The target is anthranilate 1,2-dioxygenase from Pseudomonadota, possibly a single domain of it.

Target sequence: MISIENRNAVTDLLAAATLRLDEDELESWVECFEETAVYRILSRENVARGLPLPLFQCDNKNMLRDRVLSLRKANVTNPHRDCHVAGLPALEAEADGTISVTSSYALYQTDPDGVGRLFSVGRYRDRIRIAGSAAKFIERVVIVDMFSIPTMLSTPI

The site combines a hydrophobic loop and strand, a neighboring helix bearing charged side chains, and a loop near the C-terminus. A 91-residue minibinder meets it mainly through its own helices 2 and 3.

Starting binder and first lead: MRVYQEGDRIVAELDDEKVSVPLFPNPEDALPFLREIKKYVEKKLEEKDKIYIRKARDYLDELIDQVEAGNVQLEMLFIMVSQIEFYLRLS

Predicted complex (target, then binder):
Amino acid sequence: MISIENRNAVTDLLAAATLRLDEDELESWVECFEETAVYRILSRENVARGLPLPLFQCDNKNMLRDRVLSLRKANVTNPHRDCHVAGLPALEAEADGTISVTSSYALYQTDPDGVGRLFSVGRYRDRIRIAGSAAKFIERVVIVDMFSIPTMLSTPI
Amino acid sequence: MRVYQEGDRIVAELDDEKVSVPLFPNPEDALPFLREIKKYVEKKLEEKDKIYIRKARDYLDELIDQVEAGNVQLEMLFIMVSQIEFYLRLS
Repeated sequence: MISIENRNAVTDLLAAATLRLDEDELESWVECFEETAVYRILSRENVARGLPLPLFQCDNKNMLRDRVLSLRKANVTNPHRDCHVAGLPALEAEADGTISVTSSYALYQTDPDGVGRLFSVGRYRDRIRIAGSAAKFIERVVIVDMFSIPTMLSTPI
Repeated sequence: MRVYQEGDRIVAELDDEKVSVPLFPNPEDALPFLREIKKYVEKKLEEKDKIYIRKARDYLDELIDQVEAGNVQLEMLFIMVSQIEFYLRLS
């Protein structure tokens, strides 16, 4: 159903997305998305209740650019170093030629004092389009099981 | 509008006024706070009918409905109010 080439393109995209966040390459992380892509963070409880009020939403890539610019200019007050650990993705071909992907994640954050902690766990529900040799998100939904804070989200998950 | 944490409170600056709520409120504390923000957002929408002001209004209306229904994890209120701030900043 999904060719090995397309499967490799998807897994390369998934790896790039988390590594770019971990390496503070936020501008490159935005390039993982198509211009009309949607990024949102939802709580698992609200999804289960059918109440998808997002915790965080960007309706398109320009909003993602604006979020990154705001982070760079605002001198973020919660400095941290991120480490994503993602599970193996489950891929499904869609009738329109896109690929749906589900994967689990755990995100650790380490503060400037070197104290690391589990910040968030959940899963990604992605919709991905491959054009030529490049895979890009048309949608990334982060479904959060655990979220350790009541702080401003400074960087994407 | 600006939204920030000051000590153990969420503060929203609505032009010349500030409203605040405990960081981890109950619904009876949260609803008056959100309704003040709603008055502000409705005022902005009447001044200028822009798509992101409508998005802020729609998000806020849904948030108020969900809090009234007991369906919101209010320890996440600050993040959700910050989404309203973000929409308004884009307008």

All structures and binding changes here are computed predictions, not measurements.

Step 1 changes Ile79 to Asn and Tyr87 to Lys in helix 3. Ile79 rests on target Leu55 and Leu153, Tyr87 on target Met63. The variant is predicted to bind less tightly than the current lead. Asn79 hydrogen-bonds to the target backbone at Thr151 and Leu153, while Lys87 finds no stable partner. The new bonds probably cannot repay the lost hydrophobic packing.

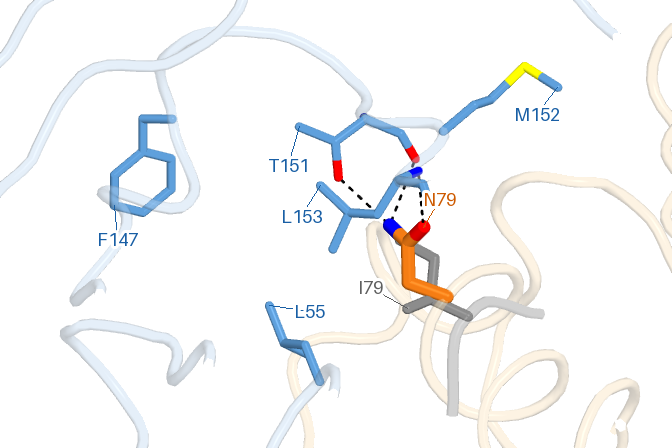
Ile79 to Asn near target Leu55, Thr151 and Leu153, with the old side chain gray, the new orange and target residues blue. In every panel, a dashed line is a polar contact in that particular model; the text goes by what most predictions agree on, which may be fewer bonds.

Step 2 changes loop residue Asn71 to Asp and helix 3 residue Glu75 to Asn. Asn71 touches target Arg49 and Leu51; Glu75 grazes target Pro150. With both introduced, we expect steady binding, and the lead stands. Only the backbone hydrogen bond to target Arg49 survives, suggesting the other contacts contribute little.

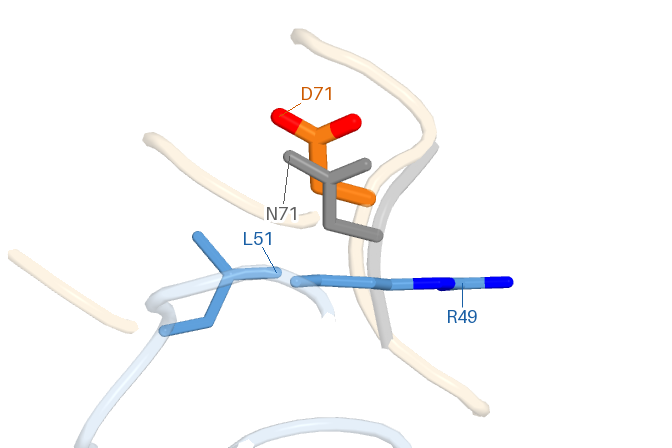
Asn71 to Asp beside target Arg49 and Leu51.

Step 3 changes Ser82 to Trp and Gln83 to Tyr in helix 3. Ser82 brushes target Met152; Gln83 hydrogen-bonds to the target's Arg67 and Gln57 backbone. Modelled binding is much like the current lead's, so neither is kept. Trp82 reaches target Phe56, Arg67 and Met152, and Tyr83 retains the backbone bond. Extra bulk apparently fits without net benefit.

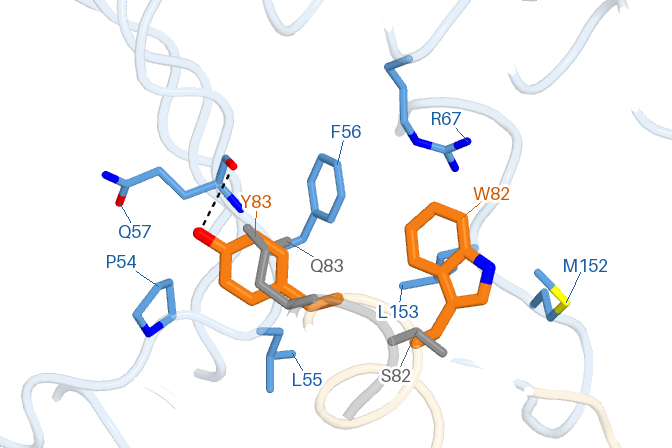
Gln83 to Tyr and Ser82 to Trp near target Phe56, Gln57, Arg67 and Met152.

Step 4 changes Phe24 to Leu, in a loop against target Pro150, and Leu90 to Ala, where helix 3 meets target Met63 and Asp66. The pair neither helps nor hurts predicted binding and is set aside. Leu24 disengages and Ala90 keeps only target Met63, so the lost contacts seem peripheral.

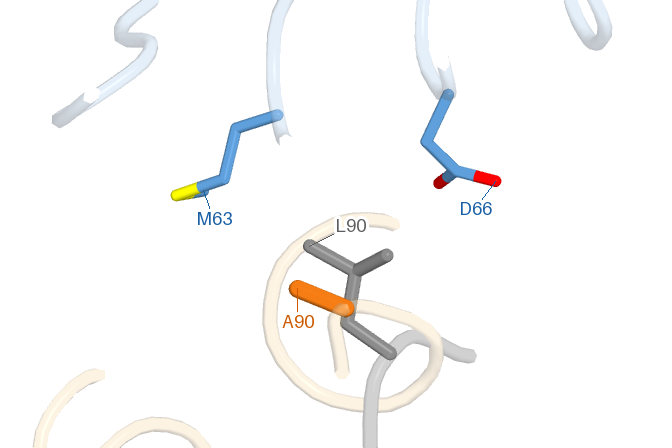
Leu90 to Ala beside target Met63 and Asp66.

Step 5 changes Tyr59 to Asn and Gln66 to Lys in helix 2. Tyr59 lies on target Leu53 and Pro54, hydrogen-bonding to the latter's backbone; Gln66 touches target Leu51. Predicted binding deteriorates sharply. The binder can no longer be placed reliably, so loss of the tyrosine's grip is only a possible cause.

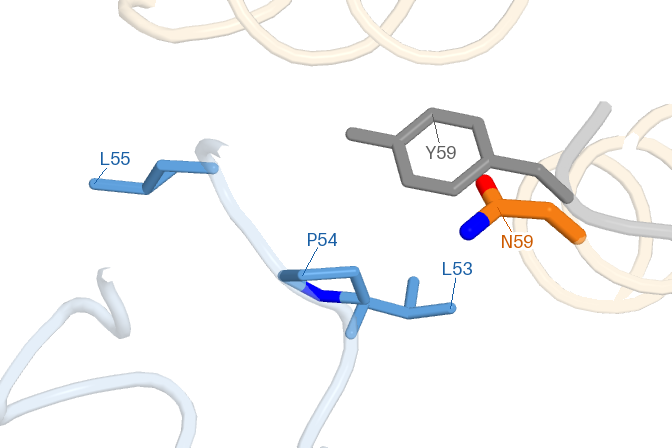
Tyr59 to Asn near target Leu53, Pro54 and Leu55.

Step 6 changes Gln83 to Asp and Phe86 to Ser. Gln83 contacts target Phe56, Gln57 and Arg67; Phe86, a turn along helix 3, covers target Cys58, Met63 and Arg67. Computed recognition is far poorer than in the current lead. No trustworthy arrangement emerges, though burying a carboxylate against the target's strand could be costly.

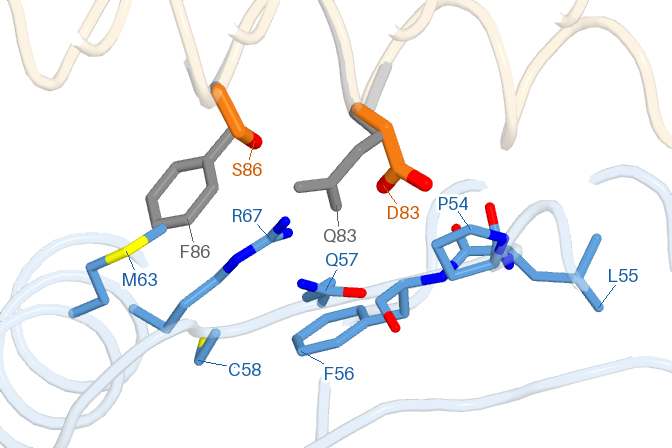
Phe86 to Ser and Gln83 to Asp, overlaid on the earlier pose, near target Gln57, Met63 and Arg67.

Step 7 changes Tyr52 to Trp in helix 2 and Phe78 to Met in helix 3. Tyr52 touches target Met63, Phe78 target Thr151 and Met152. The variant is predicted to bind about as tightly as the current lead, which stays. Trp52 adds target Asp59, while Met78 only skims target Thr151; gain and loss may cancel.

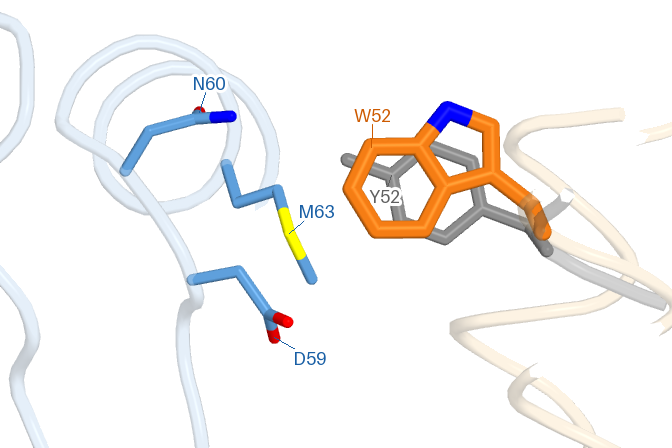
Tyr52 to Trp near target Asp59, Asn60 and Met63.

Step 8 changes Met76 to Phe and Phe86 to Asn in helix 3. Met76 sits against target Leu55 and Phe147, Phe86 against target Cys58, Met63 and Arg67. With both introduced, we expect tighter binding, and this becomes the current lead. Phe76 keeps the same partners, Asn86 makes only glancing contact, and binder Tyr87 gains a hydrogen bond to target Asp59. That bond or the rigid ring's fit may be responsible; neither substitution is isolated.

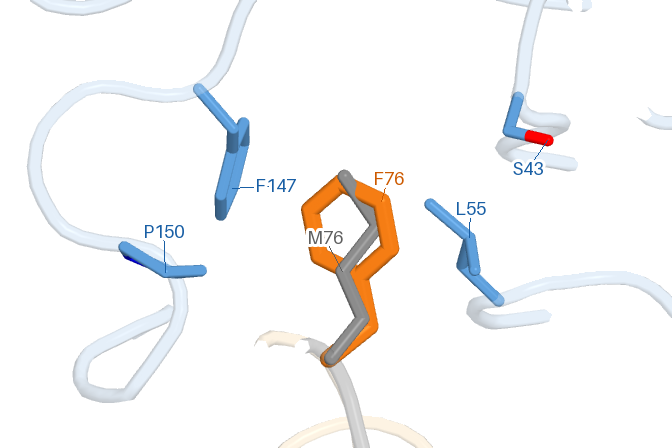
Met76 to Phe beside target Leu55 and Phe147.

Step 9 changes Asn71 to Asp and, in helix 3, Met80 to Lys. Asn71 hydrogen-bonds to target Arg49; Met80 rests on target Leu55. The modelled variant binds more loosely. Asp71 forms a salt bridge with target Arg49, but Lys80 scarcely engages. Since Asp71 was tolerated earlier, lysine's charge beside a hydrophobic patch is the likelier problem.

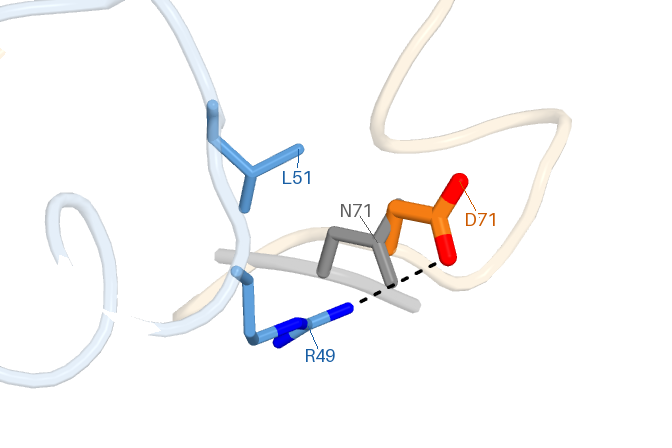
Asn71 to Asp with target Arg49 and Leu51.

Step 10 changes Tyr52 to Asp and Phe76 to Glu. Tyr52 contacts target Asn60 and Met63, Phe76 target Leu55 and Phe147. The pair badly hurts predicted binding. Asp52 loses contact, while Glu76 hydrogen-bonds to target Asn46 but still lies on target Leu55. Carboxylates are probably poor replacements for rings on these nonpolar surfaces.

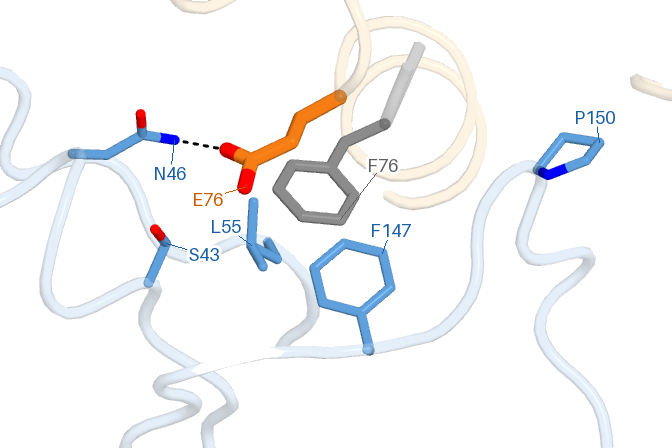
Phe76 to Glu near target Asn46, Leu55 and Phe147.

Step 11 changes Tyr59 to Phe and Tyr87 to Phe. The tyrosines hydrogen-bond to the target's Pro54 backbone and Asp59, respectively. Predicted binding deteriorates greatly. Both rings still pack against the target, but both bonds vanish, suggesting that at least one hydroxyl matters considerably.

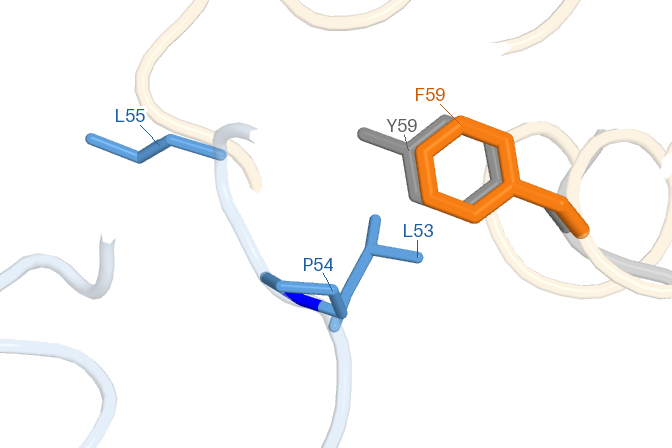
Tyr59 to Phe beside target Leu53 and Pro54.

Step 12 pairs Tyr59 to Phe with Leu63 to Met in helix 2. Both original residues touch target Leu53, and Tyr59 bonds to target Pro54. Computed recognition is far poorer than in the current lead. Packing persists at both positions, but the backbone bond is gone. This shared loss implicates the Tyr59 hydroxyl, although it is never removed alone.

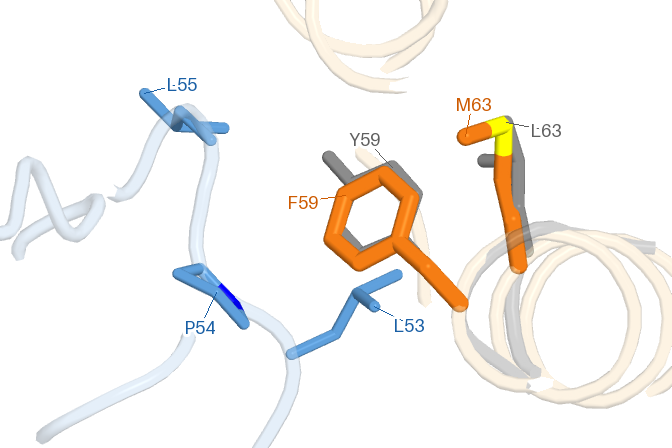
Tyr59 to Phe and Leu63 to Met near target Leu53, Pro54 and Leu55.

Step 13 changes loop residue Gln73 to Leu, along with Tyr87 to His. Gln73 hydrogen-bonds to target Ser43 and Glu45, Tyr87 to target Asp59. The variant is predicted to bind much less tightly. Some packing remains, but those bonds disappear, as does binder Arg89's salt bridge to target Asp66. Leucine has no polar group, and histidine may be too short to reach.

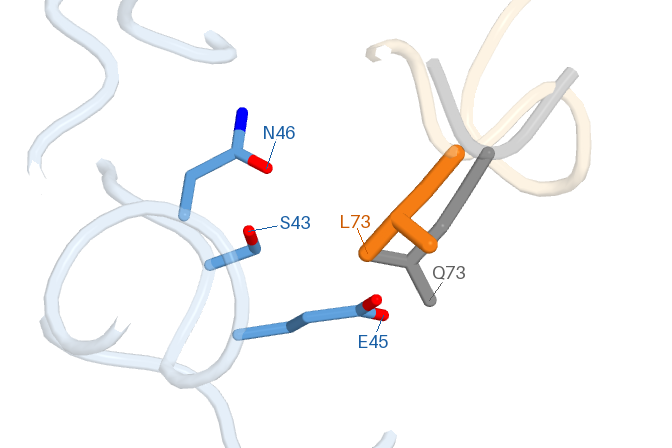
Gln73 to Leu beside target Ser43 and Glu45.

Step 14 changes Lys55 to Leu, in helix 2, and Ile79 to Met. Lys55 pairs with target Asp59; Ile79 nestles among target Leu55, Phe56, Phe147, Pro150 and Leu153. With both introduced, we expect much looser binding. The salt bridge is lost, and Met79 touches only target Ile41, Leu55 and Leu153. Either the missing charge or a poorer pocket fit could explain it.

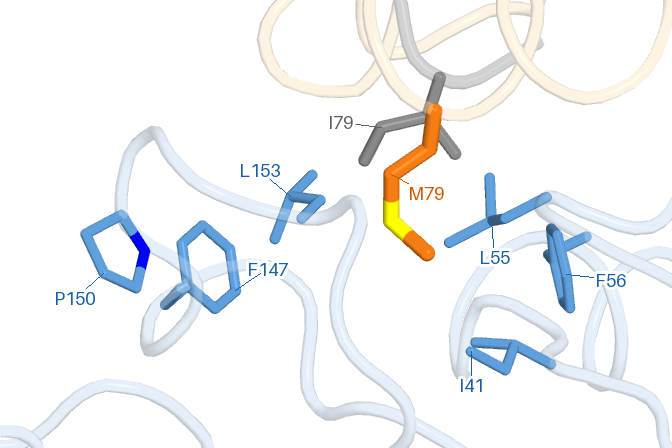
Ile79 to Met among target Ile41, Leu55, Phe56 and Leu153.

Step 15 changes Gln83 to Asn and Leu90 to His. Gln83 bonds to the target's Gln57 backbone; Leu90 touches target Met63 and Asp66. The modelled variant binds more tightly and becomes the current lead. Asn83 hydrogen-bonds to target Arg67 and the backbone of target Leu55 and Gln57, and His90 to target Asp66. The binder also shifts, bringing its Gln5 onto target Val76 while its Asn71 and Gln73 lose hydrogen bonds. The gain may reflect either substitution or the new seating.

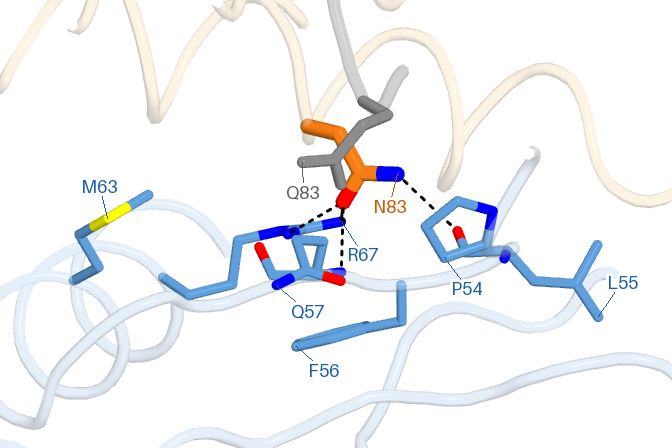
Gln83 to Asn near target Leu55, Gln57 and Arg67.

Step 16 changes Tyr52 to His and Leu63 to Asn. Tyr52 bonds to target Asn60 and leans on target Met63; Leu63 meets target Leu53. The pair hurts predicted binding. His52 hardly reaches the target, while Asn63 stays against target Leu53. A smaller ring and an amide facing leucine plausibly both weaken packing.

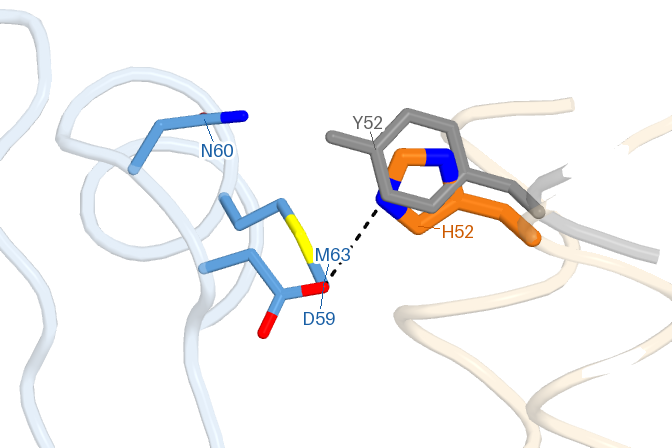
Tyr52 to His near target Asp59, Asn60 and Met63.

Step 17 changes Phe78 to Tyr and Asn83 to Ala. Phe78 touches target Val76 and Met152; Asn83 bonds to target Leu55, Gln57 and Arg67. Predicted binding deteriorates. Tyr78 trades target Val76 for Ser154, and Ala83 retains only target Phe56. Losing the amide's hydrogen bonds is the likelier cause.

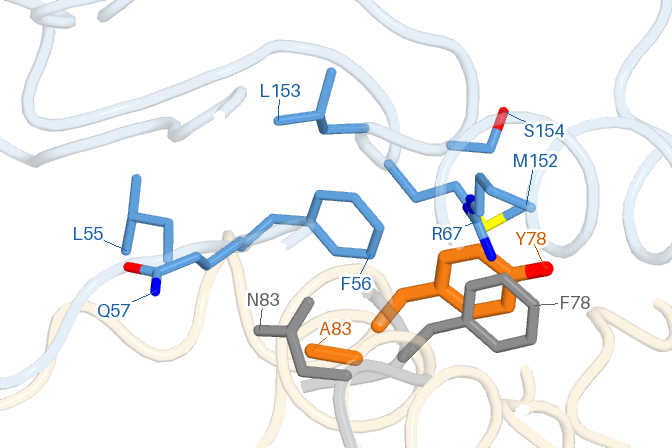
Phe78 to Tyr and Asn83 to Ala near target Phe56, Gln57, Met152 and Ser154.

Step 18 changes Arg2 to Glu in strand 1 and Arg89 to Ala in helix 3. Arg2 bonds to the target's Lys73 backbone; Arg89 contacts target Asp66 and Ser70. Computed recognition roughly equals that of the current lead, which is retained. Neither replacement holds a contact, so both arginines appear dispensable.

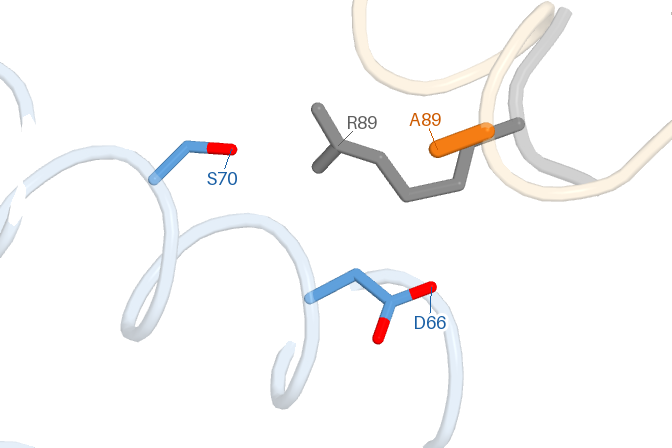
Arg89 to Ala beside target Asp66 and Ser70.

The best design comes from step 15 and carries Met76 to Phe, Gln83 to Asn, Phe86 to Asn and Leu90 to His. It is predicted to bind far better than the start, with a confidently modelled interface.

Final binder: MRVYQEGDRIVAELDDEKVSVPLFPNPEDALPFLREIKKYVEKKLEEKDKIYIRKARDYLDELIDQVEAGNVQLEFLFIMVSNIENYLRHS

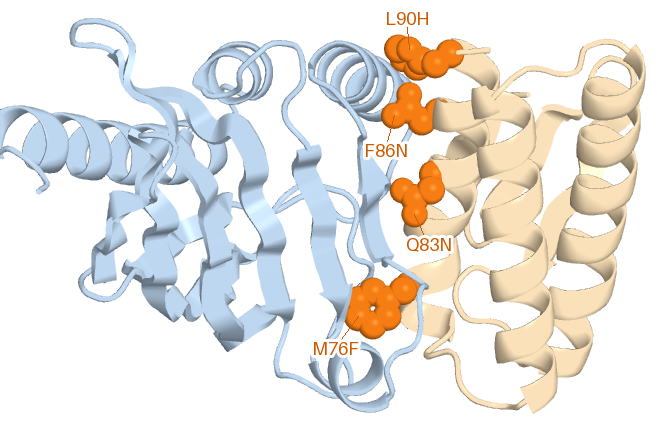
The final complex, target pale blue and binder pale orange, with side chains that differ from the start as orange spheres.

Because substitutions come in pairs, preferences at single positions remain inferences. The predictions favor hydrophobic binder residues, Leu63, Phe76, Ile79 and Met80, over the target's Leu53, Leu55, Phe56 and Leu153. Around them they favor precise polar contacts: Tyr59 and Asn83 to the target backbone, Lys55 and Tyr87 to target Asp59, and possibly His90 to target Asp66. A large aromatic suits binder position 52, and position 86 accepts Asn. They disfavor charged or polar side chains on the hydrophobic patch, loss of the hydroxyls at binder positions 59 and 87, and Asp or Ala at 83.